# Mutational analysis of a minibinder against a MarR-family regulator

The target was a MarR-family DNA-binding transcriptional regulator from Microbacteriaceae.

Target sequence: MPDVPDDEVDLLIDAWSRRLPTADLTPLDVMSRLRRVSIRLSKLRAGAFATAGLAAWEFDVLAALRRTDPPHELSPAQLIDQTMIGSAAMTNRLGNLSERGLIDREPNPRDGRSVIIRLTAAGAERADAAMLELVDRERLALGVLSADEVATLARLLRPLMDGR

Starting binder sequence: MSKEEIKKLREQFEKIQNEMDNTFPKLVKEYEKMIANGSSEEEIAELAEVITNFSVAQEAFDLAFHEFLILYQ

Backbone model:
């Protein structure tokens, strides 16, 4: 008894099954949907960060700092390790964040030739606002699932993340 | 790829990344001006969507550049 209309993935699988009648197309039912969900998630994230005036890379830097114990400090090398920002880009990007008043660059008190990056109060405020908005949007997006279904989905996704 | 070809491609990635980094804050500034000036909800939402789509593209580009750097480090 078909009670749910075919969606675009159902139609895609149906069309390909007629061209490849002996192929096992069941992987498409999962992987095509995951790809589409990932695209939706990207827009959801970007929209949340935009409410705080942050690009994704800005949020990534501020969040890395925010996750540390007070005074929320990391070296540029630690930021490179914890973000997807390369070493060449990090210097310029940290300058941009400092110019916006979201971080401070200070001499390392243990080594005056190195710098420490510290989150400002304004930076913490923006990072927290972005994170709260993200969590709220993610909660709404998951609202079509029960709590048990959410837990099951998280459990099932875990081995797929390893990919090795 | 030769070392010279890899270097040129890296420089092209860096140039585009810098241009996107310069563009994003200009969009945010315009958004903040609209709010301060009391622009309509429709105009504000329209620019917010532009900023969202730009940020999605910027993140995708950053990821591609990161993967390039991993491959040729």
């Amino acid at each position: 008894m078909p009670d749910v209309p075919d969606d675009e993935v159902d139609l895609l699988i149906d069309a390909w099954s007629r061209r490849l009648p002996t192929a096992d197309l069941t992987p498409l039912d999962v992987m095509s949907r995951l790809r589409r969900v990932s695209i939706r998630l990207s827009k959801l994230r970007a929209g949340a960060f935009a409410t705080a005036g942050l690009a994704a890379w800005e949020f990534d830097v501020l969040a890395a700092l925010r996750r540390t114990d007070p005074p929320h400090e990391l070296s540029p090398a630690q930021l490179i390790d914890q973000t997807m920002i390369g070493s060449a880009a990090m210097t310029n990007r940290l300058g941009n964040l400092s110019e916006r008043g979201l971080i401070d660059r200070e001499p390392n008190p243990r080594d005056g030739r190195s710098v420490i990056i510290r989150l400002t109060a304004a930076g913490a405020e923006r990072a927290d606002a972005a994170m709260l908005e993200l969590v709220d949007r993610e909660r709404l997006a998951l609202g079509v699932l029960s709590a048990d279904e959410v837990a099951t989905l998280a459990r099932l996704l875990r081995p797929l993340m390893d990919g090795r | 790829m030769s070392k010279e070809e890899i270097k040129k491609l890296r420089e092209q990635f860096e140039k585009i990344q810098n241009e996107m980094d310069n563009t994003f804050p200009k969009l945010v500034k315009e958004y903040e001006k609209m709010i301060a000036n009391g622009s309509s909800e429709e105009e504000i939402a329209e620019l917010a969507e532009v900023i969202t789509n730009f940020s999605v593209a910027q993140e995708a580009f950053d990821l591609a550049f990161h993967e390039f750097l991993i491959l040729y480090q």

All structures and binding effects described here were computed, and none was measured.

(1) A60G was predicted to be severely damaging. Binder Ala60, in helix 2, had no stable contact with the target, yet the variant could not be placed reliably. Glycine favors helices less than alanine does and may have loosened this one. The starting sequence remained the working design.

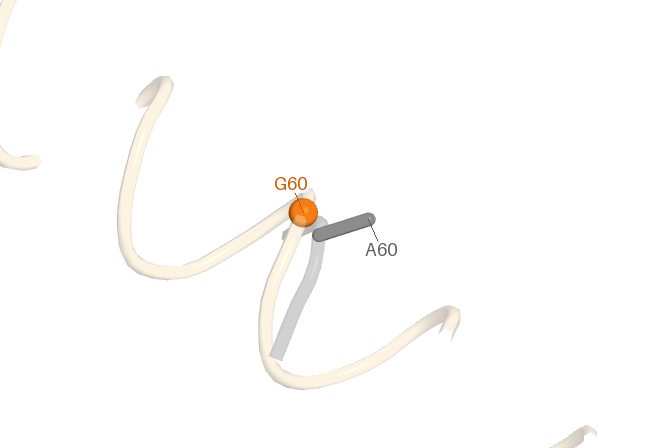
The A60G site, with no target residue near enough to draw; close-ups show old side chains in gray, new ones in orange and target residues in blue. Throughout, dashed lines are the polar contacts of just the one model drawn; the discussion ignores those that don't recur across predictions.

(2) R10K+N22K+H66Y raised predicted affinity and became the working design. Neither helix 1 position engaged the target before or after mutation. In helix 2, Tyr66 lay against target Met84, as histidine had. Its larger, more hydrophobic ring may suit methionine better, although its contribution was not isolated.

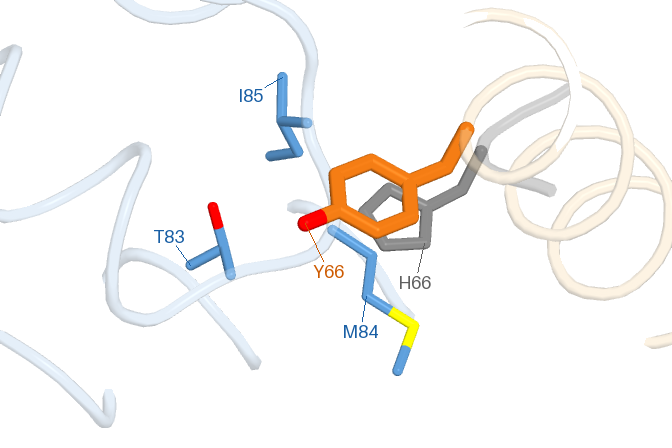
H66Y beside target Thr83, Met84 and Ile85.

(3) With N18Q+S55H+Y66F, predicted affinity was much lower, and no dependable binding mode emerged. Binder Asn18 had grazed target Asn92, while Ser55 in helix 2 had sat close to target Ala46, Ala55 and Ala56. Histidine may have crowded that space, though the other mutations, including removal of the Tyr66 hydroxyl, could share responsibility.

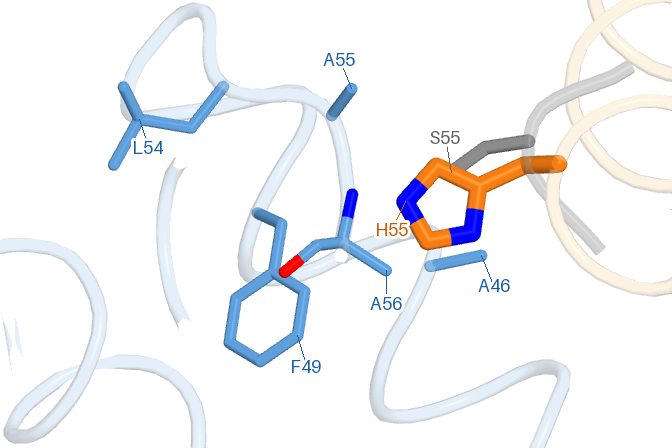
S55H among target Ala46, Phe49, Leu54, Ala55 and Ala56.

(4) D21E+I51A+Q58G was predicted to be highly damaging and left the binder's placement uncertain. Asp21 in helix 1 had formed a hydrogen bond to target Trp57 and a salt bridge to target Arg93, whereas binder Ile51 and Gln58 made only marginal contact. The longer glutamate may have fitted poorly, or glycine may have destabilized helix 2.

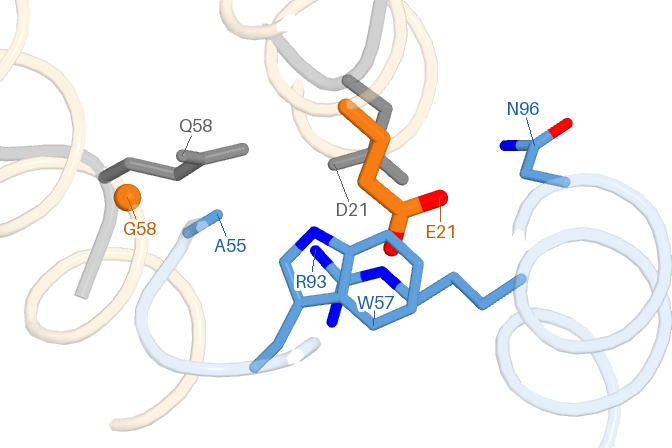
D21E and Q58G laid onto the earlier design's pose, with target Ala55, Trp57, Arg93 and Asn96.

(5) F24A+D62Q+Y66W lowered predicted affinity, and the binder shifted. In helix 1, Ala24 lost phenylalanine's packing against target Leu54 and Ala55. In helix 2, Gln62 replaced a salt bridge to target Arg93 with hydrogen bonds to that residue and the Thr83 backbone, while Trp66 spread across target Ile80, Met84 and Ile85. The new contacts apparently did not offset the losses.

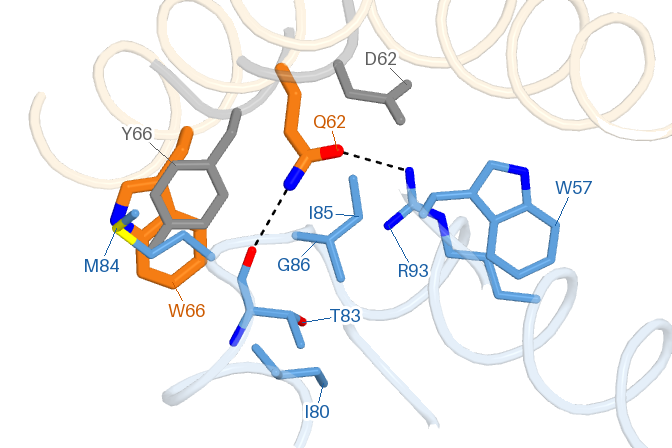
Y66W and D62Q with target residues including Ile80, Thr83, Met84, Ile85 and Arg93.

(6) Predicted affinity fell sharply with V56H+E59D+Y66W, which gave no credible complex. In helix 2, Val56 had rested on target Ser42 and Lys43, and Glu59 had paired with target Arg45. Histidine may have been too bulky or aspartate too short, and the tryptophan's effect could not be separated.

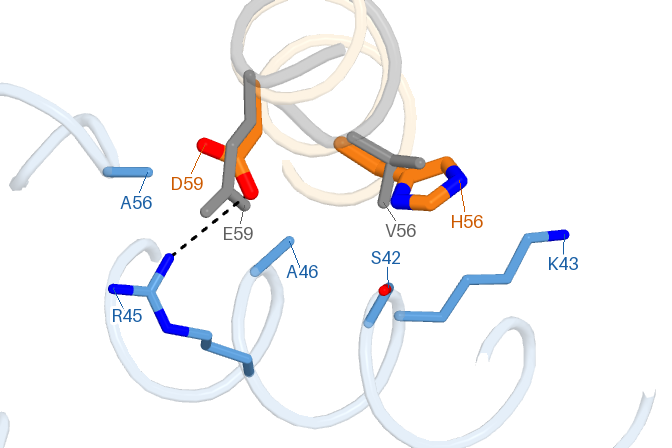
V56H and E59D facing target Ser42, Lys43, Arg45, Ala46 and Ala56.

(7) P25Q, in helix 1, was predicted to be damaging. Neither proline nor glutamine held a lasting target contact, and binder Glu32 even gained a salt bridge to target Arg126. The contacts did not explain the decline.

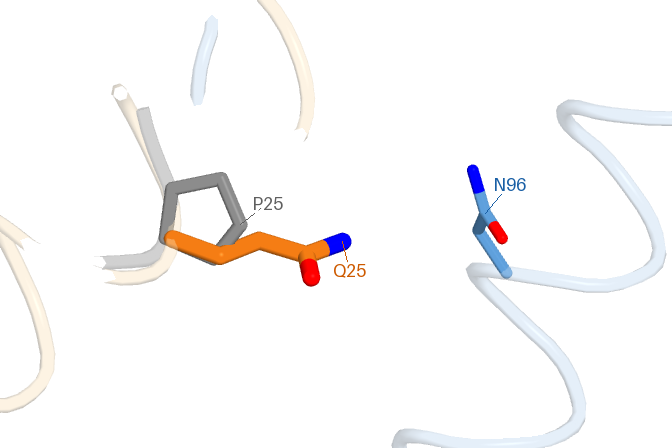
P25Q near target Asn96.

(8) K8E+E14V+S55M had far lower predicted affinity and no well-defined bound position. In helix 1, Lys8 had been outside the interface, and Glu14 had only brushed target Ala88. As in variant 3, a larger residue replaced binder Ser55, again suggesting limited room there.

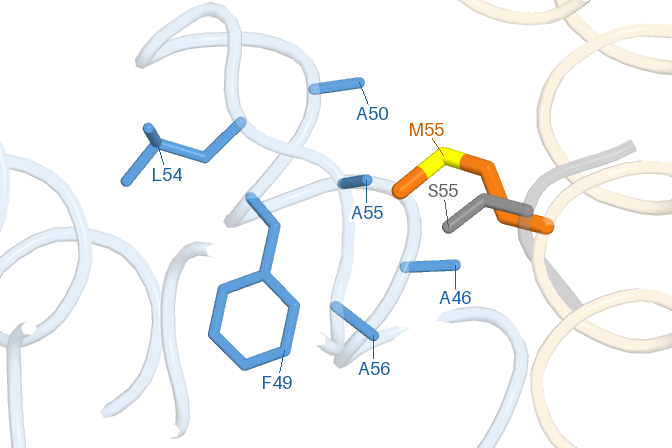
S55M with target Ala46, Phe49, Ala50, Leu54, Ala55 and Ala56.

(9) For E14N+E49D+L69K, predicted affinity was lower. The shorter Asn14 and Asp49 lost light contacts with target Ala88 and Lys43, respectively, and binder Thr52 also came off Lys43. Lys69, late in helix 2, skimmed target Gly86 as leucine had. Reduced contact around Lys43 may have contributed.

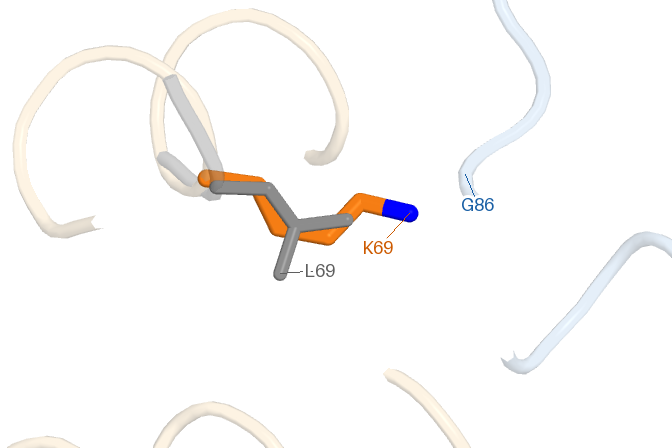
L69K near target Gly86.

(10) F24I+Y66F+L69Y was predicted to be strongly damaging. Phe66 contacted target Met84 and Ile85, and Tyr69 lay on target Gly86 and hydrogen-bonded to Ser87. Ile24, however, kept only a trace of the packing against target Leu54 and Ala55. Together with variant 5, this suggested that added contacts late in helix 2 could not replace the Phe24 ring.

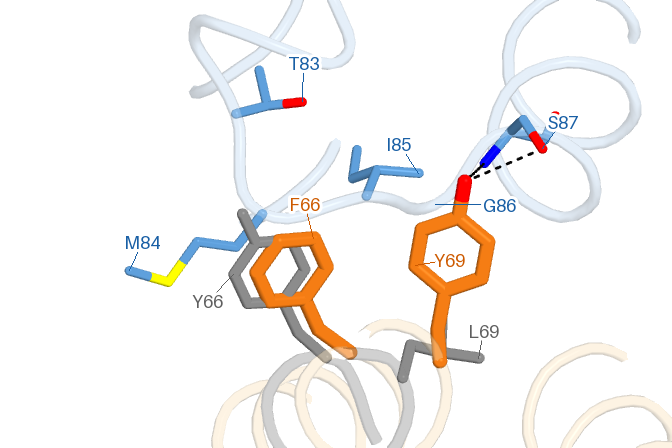
Y66F and L69Y along target Thr83 to Ser87.

(11) E49R+Y66R+L69R greatly reduced predicted affinity, and the binding mode became unclear. Glu49 had been near target Lys43, which arginine could repel. The other arginines brought charge toward the largely nonpolar target stretch from Met84 to Gly86, plausibly another mismatch.

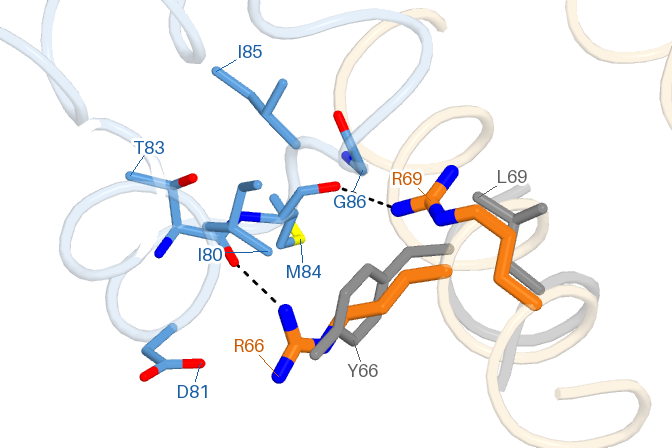
Y66R and L69R with target Ile80, Asp81 and Thr83 to Gly86.

(12) Q17Y+T52I+Q58M was predicted to be very damaging and yielded no reliable complex. Binder Gln17, in helix 1, had leaned on target Arg93, and Thr52, in helix 2, on target Lys43. Binder Gln58 had lightly touched target Ala55, Trp57 and Arg93. Bulkier or less polar side chains may have fitted poorly beside these charged residues.

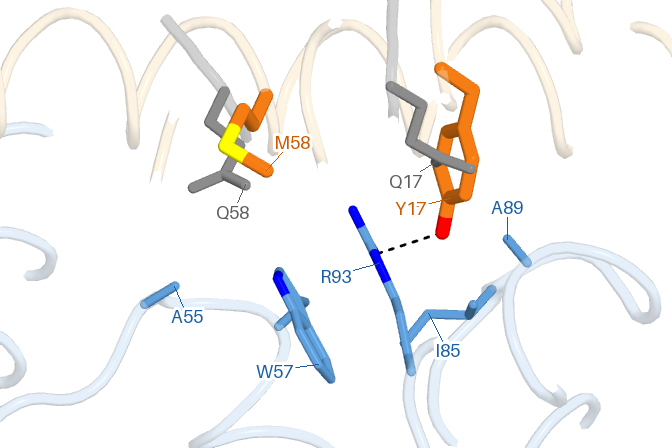
Q17Y and Q58M with target Ala55, Trp57, Ile85, Ala89 and Arg93.

(13) A48M was predicted to be advantageous and joined the working design. Ala48 in helix 2 had made no persistent contact, whereas methionine reached target Ala50 and Thr51. This mutation alone accounted for the gain, probably because its flexible, nonpolar side chain covered additional target surface.

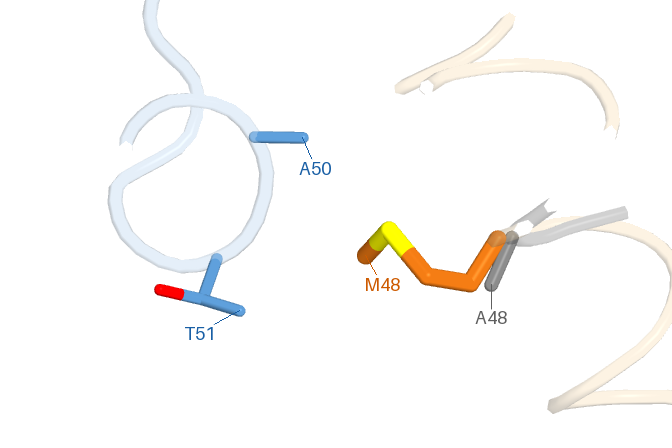
A48M beside target Ala50 and Thr51.

(14) P25Q+E41K+E46R gave much lower predicted affinity. None of these positions engaged the target before or after. Binder Phe24 lost contact with target Gly53, while binder Asn18 gained a hydrogen bond to target Asn92. These small changes did not explain so large a drop, although P25Q had already been unfavorable alone.

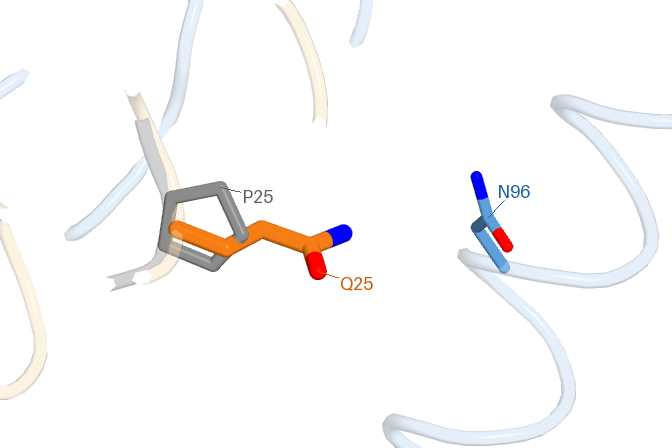
The P25Q site and target Asn96.

(15) Predicted affinity dropped steeply with Q17W+V28H+N53Y. Trp17 kept contact with target Arg93 and added Ala89, and His28 in helix 1 met target Gly53 as valine had. In helix 2, Tyr53 touched target Lys43 without asparagine's hydrogen bond, and binder Glu49 lost its salt bridge to the same lysine. Depriving Lys43 of polar partners was a plausible cause.

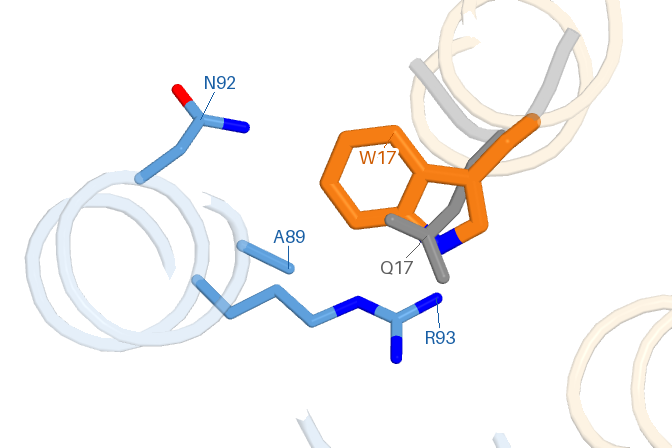
Q17W with target Ala89, Asn92 and Arg93.

(16) D21N+L63S+Y66M was predicted to be severely damaging. Neutral Asn21 hydrogen-bonded to target Trp57 and Arg93 but could not retain the salt bridge. Ser63 in helix 2 lost a light contact with target Met84, while Met66 lay against Met84 and Ile85. The missing charge may have mattered more than the added packing.

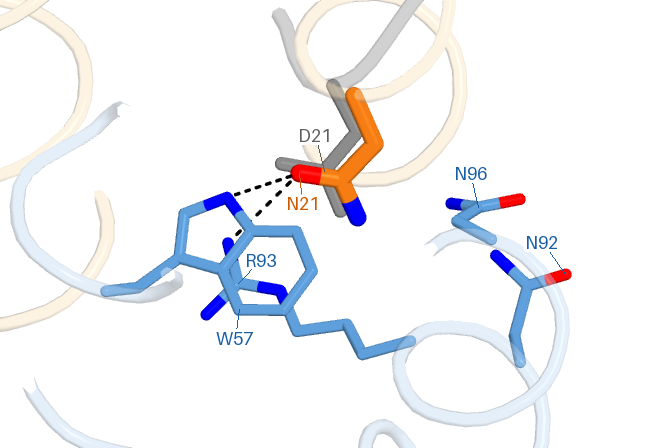
D21N among target Trp57, Asn92, Arg93 and Asn96.

(17) E49Y+L63Y+Y66L left predicted affinity far lower. Tyr63 and Leu66 both contacted target Met84, but Tyr49 gave up the salt bridge to target Lys43 and found no replacement. Losing that charge pair, or the ring at binder position 66, could explain the result.

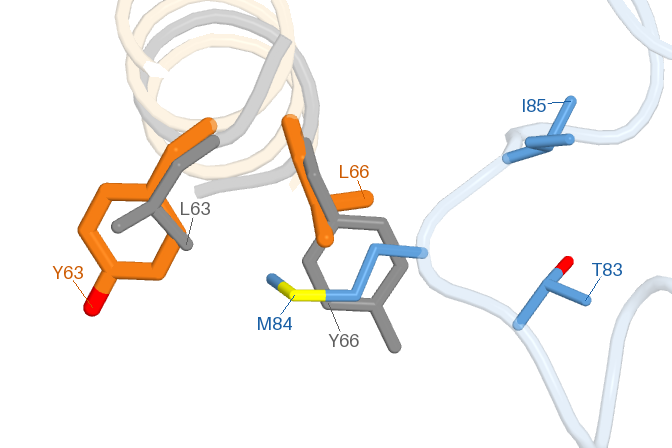
Y66L and L63Y beside target Thr83, Met84 and Ile85.

(18) D21S+F24G+L63H was predicted to be highly damaging. Ser21 hydrogen-bonded to target Trp57 and Arg93 without a salt bridge, Gly24 scarcely reached target Ala55, and His63 lost touch with target Met84. Among other rearrangements, binder Glu59 separated from target Arg45. The loss of charge pairs and aromatic packing probably acted together.

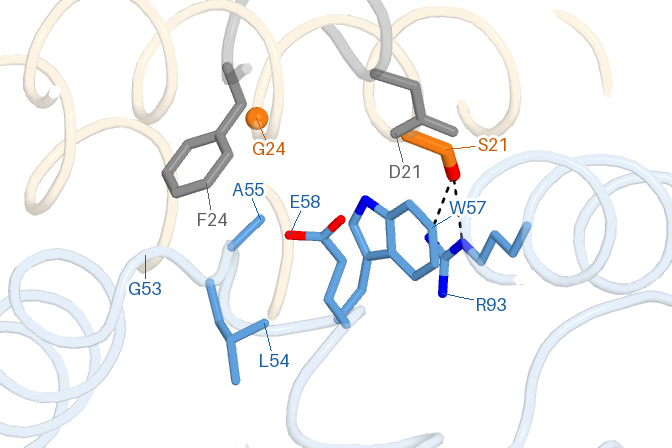
D21S and F24G with target Gly53, Leu54, Ala55, Trp57, Glu58 and Arg93.

(19) P25R+I35K+S55G had higher predicted affinity and was carried forward. Unlike proline or glutamine, Arg25 formed a salt bridge to target Glu58 and a hydrogen bond to the target Gly53 backbone. It also lay against target Arg100 despite their like charges. Lys35 in helix 1 stayed outside the interface, Gly55 just reached target Ala46, and binder Phe24 lost contact with Gly53. Arginine was a plausible source of the gain but was not tested alone.

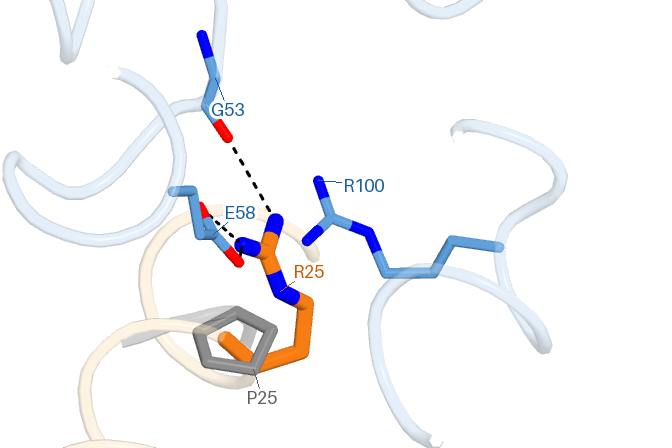
P25R with target Gly53, Glu58 and Arg100.

Variant 19 was the best design overall. It carried R10K+N22K+P25R+I35K+A48M+S55G+H66Y, had a confidently modelled interface and far exceeded the starting design in predicted affinity.

Final binder sequence: MSKEEIKKLKEQFEKIQNEMDKTFRKLVKEYEKMKANGSSEEEIAELMEVITNFGVAQEAFDLAFYEFLILYQ

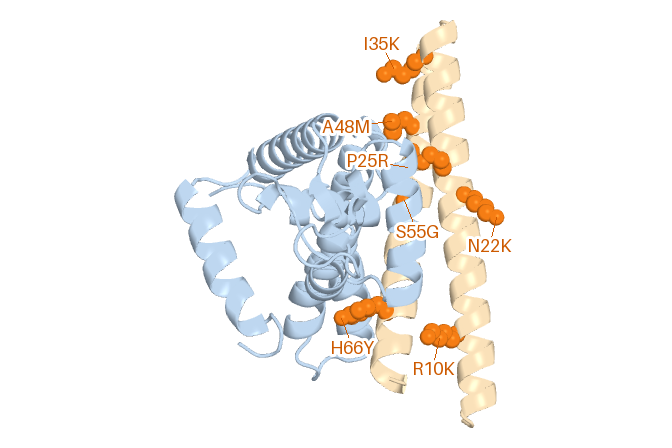
The whole final complex, with the target in pale blue, the binder in pale orange and side chains that differ from the start as orange spheres.

Against this target, the predictions favored acidic binder residues opposite its basic ones: Asp21 and Asp62 with target Arg93, Glu59 with target Arg45, and Glu49 with target Lys43. Hydrogen bonds from Asp21 to target Trp57 and from Asn53 to target Lys43 accompanied these pairs, with binder Gln17, Thr52 and Val56 packed alongside. The preferred nonpolar contacts were an aromatic Phe24 on target Leu54 and Ala55, a long Met48 on target Ala50, and Leu63 and Tyr66 on target Met84. The best design also had arginine at binder position 25, reaching target Glu58, and a small residue at binder position 55.

The predictions disfavored glycine at binder position 60 and glutamine at 25, as well as variants that neutralized or resized the interface acids, shrank Phe24 or enlarged residue 55. Of all these preferences, only those for methionine at 48 and against glycine at 60 and glutamine at 25 came from single mutations; the rest were inferred from contacts and combined changes.